Substitutions in an antibody Fv modelled against an XRE-family transcriptional regulator

An arginine projecting from a helix, with a histidine and a methionine one turn to either side, marked the site on the target, a Prosthecobacter transcriptional regulator with an XRE-family HTH domain. Nothing was measured: all structures and effects on binding were computed.

Target sequence: MTAEQIRTYRESKGLTQSQFASMLRVSPTAVTQWEKGQTPSGPASLLLEHLIENAPLFSCQGDTEGDLPLTLHEWETLERLRQALGFPSVREYVLHLIRRGMKMEGC

Starting Fv: VH: QVQLVQSGAEMKKPGASVKVSCKASGYTSDDYYMHWVRQAPGQGLEWMGWIVPLDGLTNYAQKFQDWVTMTRDTSINTAYMELRLRSDDTAVYYCARLEFREGYIGLADWGQGTLVTVSS VL: DIQMTQSPSFLSASVGDRVTITCRASQGISNWLAWYQQKPGKAPKLLIYAASTLERGVPSRFGGSGSGTEFTLTISSLQPEDFATYYCQQLWKSPSTFGPGTKVEIK

Modelled complex:
């Protein structure tokens, strides 16, 4: 899944940054800081993998939820971070974040 | 309170390898990147790459891609940079910690540096 | 790769002088710039991150400004302990790159 596919997905779902933060169960401030270069950790990383649609989300309780959209602003932040850190794509960066988050959660 | 303590100076010949250690201590979050930066005598700073100690993922500057290997041992909170040495690799090698939080964009914690001297 | 330049390369100044050091990026880097001080035989010390934010414990005589491609470090009243080499660093895009340094010497 490309950066453009994720952006198109979010816009097709009509979500704002605040709505996305609510879906990720994080504060709007956490999303803002994430967009300023803070690396997401913990449960938020798992939800990001689900949004990419190229890596099914596993939860400790079994998850049957549909896709969760990223806002445009969140997508732009992921693009910024992956370029700063040197990942070849947003997809590779998000997969890294999700795998790291899964290690921290023990699932 | 975070401290990065590096291994001692090394003298090597071209073609040998060196493995510099960087032991982290003090309170830290789990979200950080350990960067490696070198400085040749009388020269500026050159970024080499990073490792994520939590999972061992690495990213190398293209210049070093075939020459450097970064590893870690989580049981002793230690990162390693191993370099296959050439005659122009004499430098002080630093580890430095990056932790993205609250717009914090900079390398705040540095090791003391490890001088590696390459002589023929 | 983003090239960073600094001017001047060398600066001779007296205690009490106002010192200004310029850093330029070969492309826009927003505010993703850090300033470091390095004394002989010591590791670099972070002074300023995000172009203008003073690191904890750094004297208030240090200040940073700029965005995009042009940045400045100002020391409002030079002290004896400020004689050092100063480096800028962009963290906007991998590979991260440093400026060549500005050496500040006693006049």

Numbering is sequential along each chain. H: and L: mark heavy- and light-chain residues, and target residues have no prefix. Initially, the heavy chain met that arginine, R100, along with H96, L85 and F87, while the light chain covered the helical stretch from R80 to A84. Each mutant was made from, and compared with, the best design so far, called the working design, which stayed unchanged unless noted.

H:N59L + H:R101L + L:W32E was predicted to bind worse and could not be placed reliably. H:N59 had hydrogen-bonded to the L85 backbone, which a leucine side chain cannot do, and L:W32 had covered R80, L81 and A84. Either loss could have mattered; H:R101 had made no stable contact.

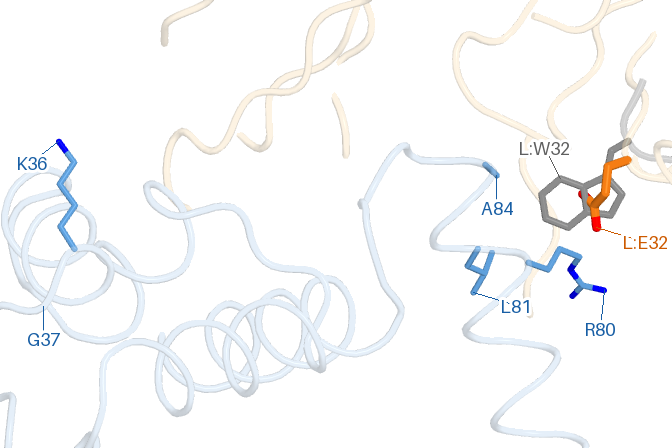
L:W32E near R80, L81 and A84, with the old side chain gray, the new one orange and target residues blue. Dashes in these pictures mark polar contacts in a single prediction; the description keeps to bonds found in a majority of the models.

H:D31N + H:E102D was expected to be a stronger binder and became the working design. In CDR-H1, a salt bridge to R100 gave way to a hydrogen bond plus packing against M104, perhaps because a neutral amide sits more comfortably beside methionine. H:V52 also reached R100. Position H:102 made no lasting contact, but its contribution could not be separated.

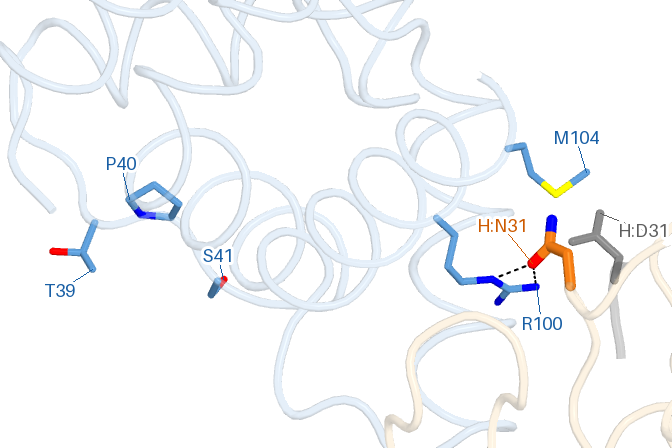
H:D31N with R100 and M104.

Predicted affinity was lower for H:S29T + H:Y33F + L:L91M. Phenylalanine kept L85 and gained F87, but lost the tyrosine's hydrogen bonds to H96 and R100, suggesting a role for the hydroxyl. Position H:29 also lost its faint contact with M104, and H:R72 came near the like-charged K103. L:M91, like the leucine, only grazed A84.

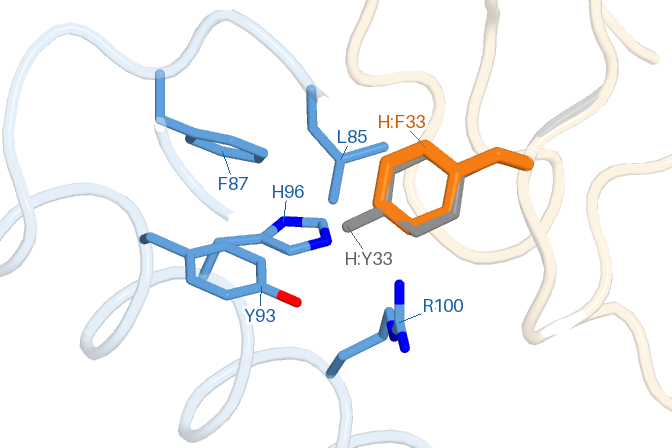
H:Y33F among L85, F87, H96 and R100.

L:W32F + L:K93N was expected to hurt. The smaller CDR-L1 ring still lay against R80 but no longer reached L81. A new hydrogen bond from L:N93 to R80 apparently did not compensate.

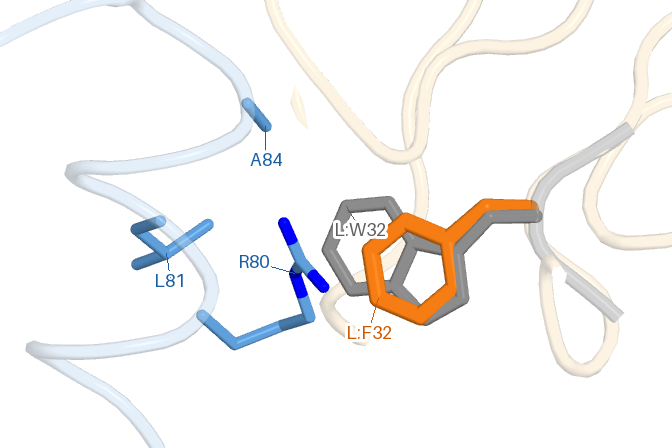
L:W32F beside R80, L81 and A84.

H:L98W + L:S94N was predicted to bind worse. Both larger residues packed against L85, and L:N94 kept the backbone bond to Q83 while hydrogen-bonding to the L85 backbone. However, H:N59 lost its own bond there, H:N31 left M104, and H:Y33 stopped packing against R100. The added bulk may have displaced better contacts than it made.

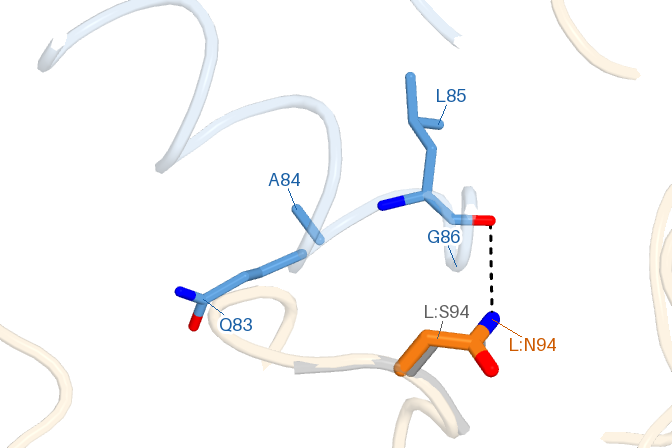
L:S94N next to Q83, L85 and G86.

A weaker binder was expected from H:L57D + L:L91G. In CDR-H2, aspartate hydrogen-bonded to H96 but gave up the leucine's packing on F87, and H:N59 switched from the L85 backbone to that of G86. A charge beside the F87 ring may have been unfavorable, or glycine may have loosened CDR-L3.

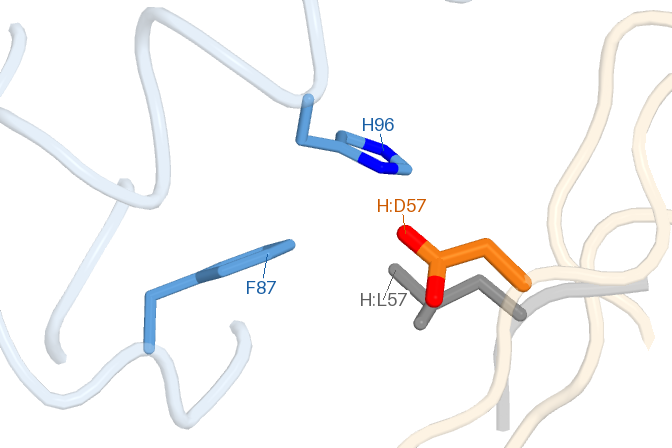
H:L57D with F87 and H96.

For H:N31L + H:L98V, predicted affinity was lower. H:L31 retained M104 but could not hydrogen-bond to R100, and the shorter H:V98 lost a marginal contact with L85. Packing of H:Y33 on R100 and H:D55 on K103 also disappeared. Nonpolar contact alone seemed insufficient at H:31.

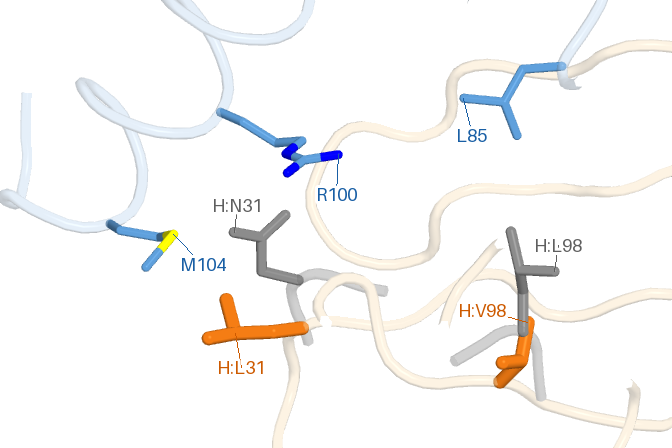
H:N31L and H:L98V with L85, R100 and M104.

H:D55Y + L:L91R was expected to hurt, and its position on the target was uncertain. H:D55 had rested against K103, so tyrosine removed a complementary charge, while arginine put a long cation near A84. Neither effect was isolated.

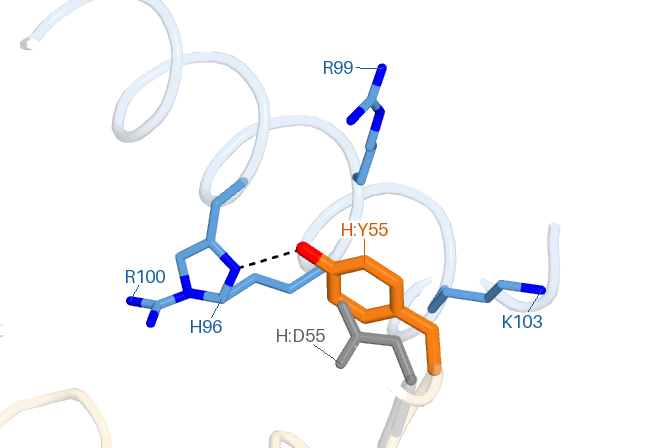
H:D55Y near H96, R100 and K103.

H:Y33N + H:L57Q was predicted to bind far worse, with no dependable binding mode. The original residues had together covered L85, F87, H96 and R100. Amides can hydrogen-bond, but probably could not replace that hydrophobic surface.

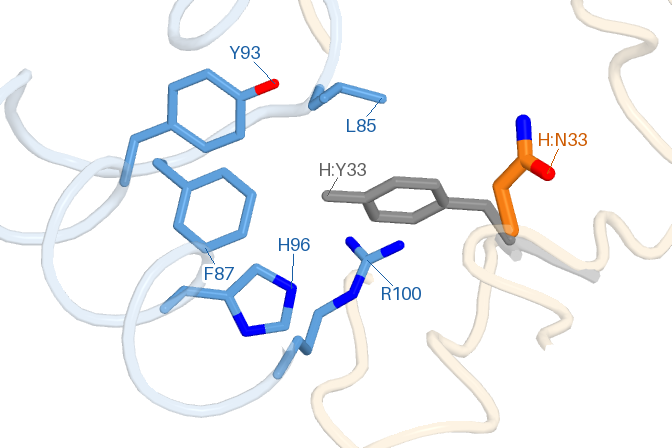
H:Y33N, overlaid on the earlier design's pose, with L85, F87, H96 and R100.

Predicted affinity was also much lower for H:Y32K + H:Y33V, which could not be docked with confidence. Valine lacked the reach and hydroxyl with which H:Y33 had linked L85 to R100. Lysine added a positive charge where H:Y32 had brushed that arginine.

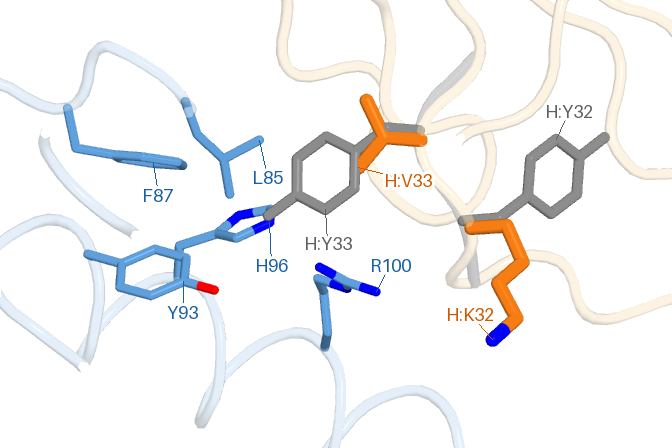
H:Y33V and H:Y32K near L85, H96 and R100.

H:L54F + L:W32Y was expected to be a much weaker binder, and its placement was unreliable. H:L54 had fitted against R100, K103 and M104, where a rigid ring may have been too bulky. Tyrosine also shrank the aromatic surface that had covered R80 and L81.

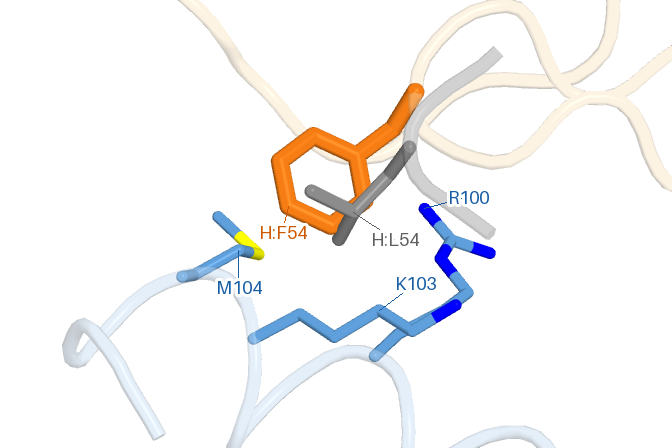
H:L54F beside R100, K103 and M104.

H:S29D + H:R101K was predicted to bind better and was carried forward. Serine had only skimmed M104, whereas aspartate packed against it. Its charge may also have suited this basic helix, although no salt bridge appeared. Position H:101 still had no consistent contact, and the two substitutions were not tested separately.

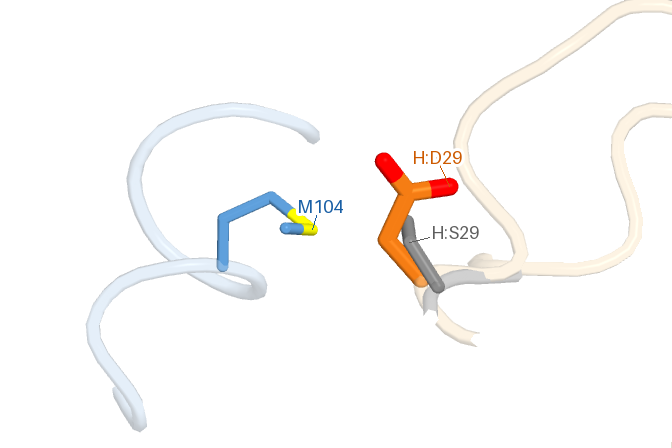
H:S29D next to M104.

H:Y32F + H:F100A was expected to hurt considerably and gave no trustworthy arrangement. Alanine removed the CDR-H3 ring that had packed against L81. This seemed a greater loss than the hydroxyl of the peripheral H:Y32, though both could have contributed.

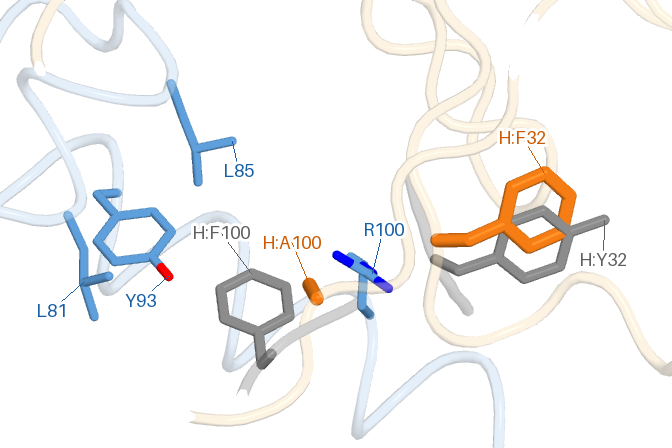
H:F100A and H:Y32F with L81, L85 and R100.

Predicted affinity was essentially unchanged by H:P53I + H:L54I, which was not adopted. H:I54 preserved the packing against R100, K103 and M104, suggesting that a similarly sized aliphatic residue could serve. Position H:53 did not engage the target.

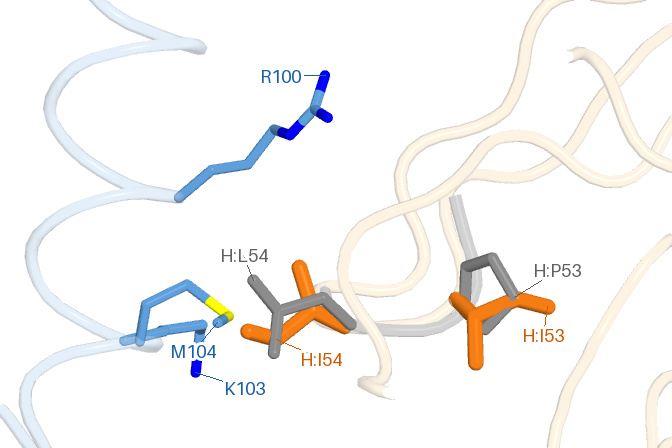
H:L54I and H:P53I with R100, K103 and M104.

H:L57N + L:L91N was predicted to bind about as well and was set aside. H:N57 traded F87 packing for a hydrogen bond to H96, while H:D55 lost its bond to that histidine. L:N91 remained marginal at A84. The neutral amide may have been easier to accommodate than aspartate, although the accompanying L:91 substitutions differed.

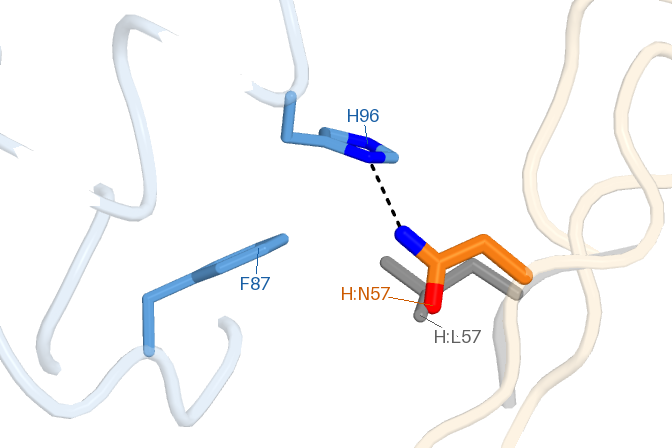
H:L57N with F87 and H96.

H:P53I + H:G106R + L:T53N was expected to help and became the working design. None of these positions made stable target contact before or after, and H:D55 lost its packing on K103. The contacts did not explain the gain.

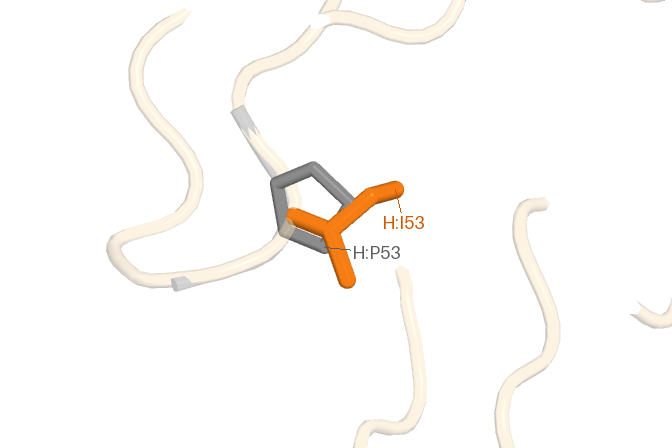
H:P53I, with no target residue close enough to be drawn.

A far weaker binder was expected from H:Y33R + H:N59A, whose orientation remained unresolved. Arginine replaced the ring packed against L85 and R100 with a charge likely to repel the latter. Alanine also removed the hydrogen bond to the L85 backbone.

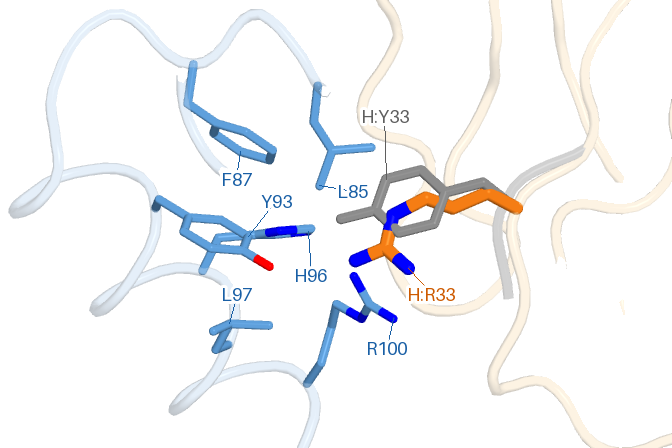
H:Y33R, overlaid on the earlier design's pose, with L85, H96 and R100.

H:Y32F + H:Y33V was predicted to bind much worse and could not be positioned reliably. Keeping a ring at H:32 did not rescue H:V33, consistent with a need for the tyrosine's packing on L85 and hydrogen bond to R100.

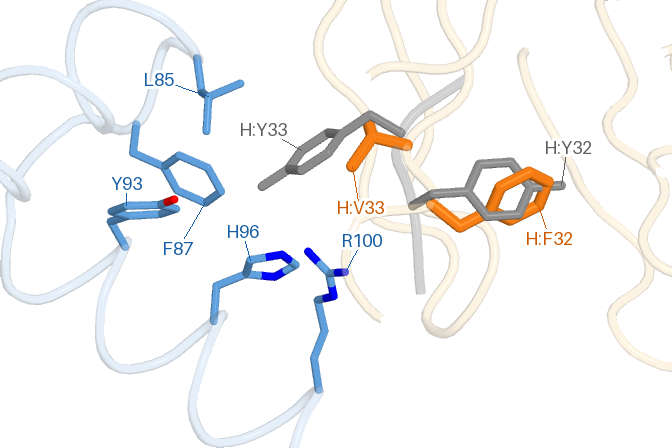
H:Y33V and H:Y32F near L85, H96 and R100.

The best design overall carried H:S29D + H:D31N + H:P53I + H:R101K + H:E102D + H:G106R + L:T53N. It was predicted to bind far better than the starting Fv, with moderate confidence in the modelled interface.

Final Fv: VH: QVQLVQSGAEMKKPGASVKVSCKASGYTDDNYYMHWVRQAPGQGLEWMGWIVILDGLTNYAQKFQDWVTMTRDTSINTAYMELRLRSDDTAVYYCARLEFKDGYIRLADWGQGTLVTVSS VL: DIQMTQSPSFLSASVGDRVTITCRASQGISNWLAWYQQKPGKAPKLLIYAASNLERGVPSRFGGSGSGTEFTLTISSLQPEDFATYYCQQLWKSPSTFGPGTKVEIK

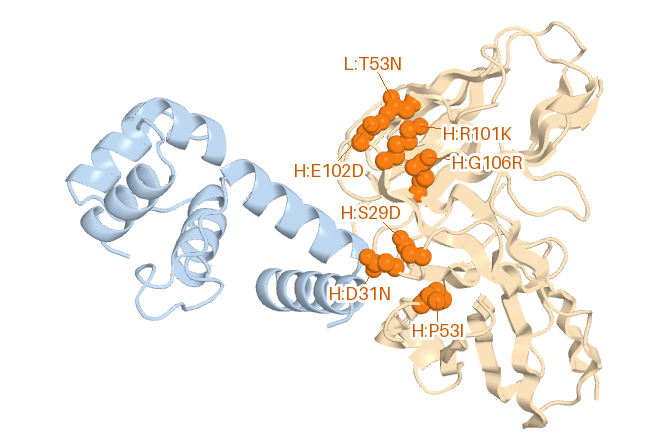
The final complex, with the target pale blue, the binder pale orange and side chains that differ from the start as orange spheres.

With the caveat that substitutions were always combined, the predictions favored meeting R100 and M104 with both hydrogen bonding and packing: tyrosine at H:33, asparagine at H:31, aspartate at H:29 and leucine or isoleucine at H:54. Around L85, F87 and H96, the favored design retained H:W50 and H:N59 as backbone partners, H:L57 for packing, with asparagine tolerated, and H:D55 as a polar partner. R80 and L81 appeared to need broad aromatic cover from L:W32, supported by L:W92 and H:F100, while L:S94 held the Q83 backbone. The predictions argued against replacing H:Y33, shrinking L:W32 or H:F100, adding bulk at H:54 or around L85, and bringing positive charge close to R100.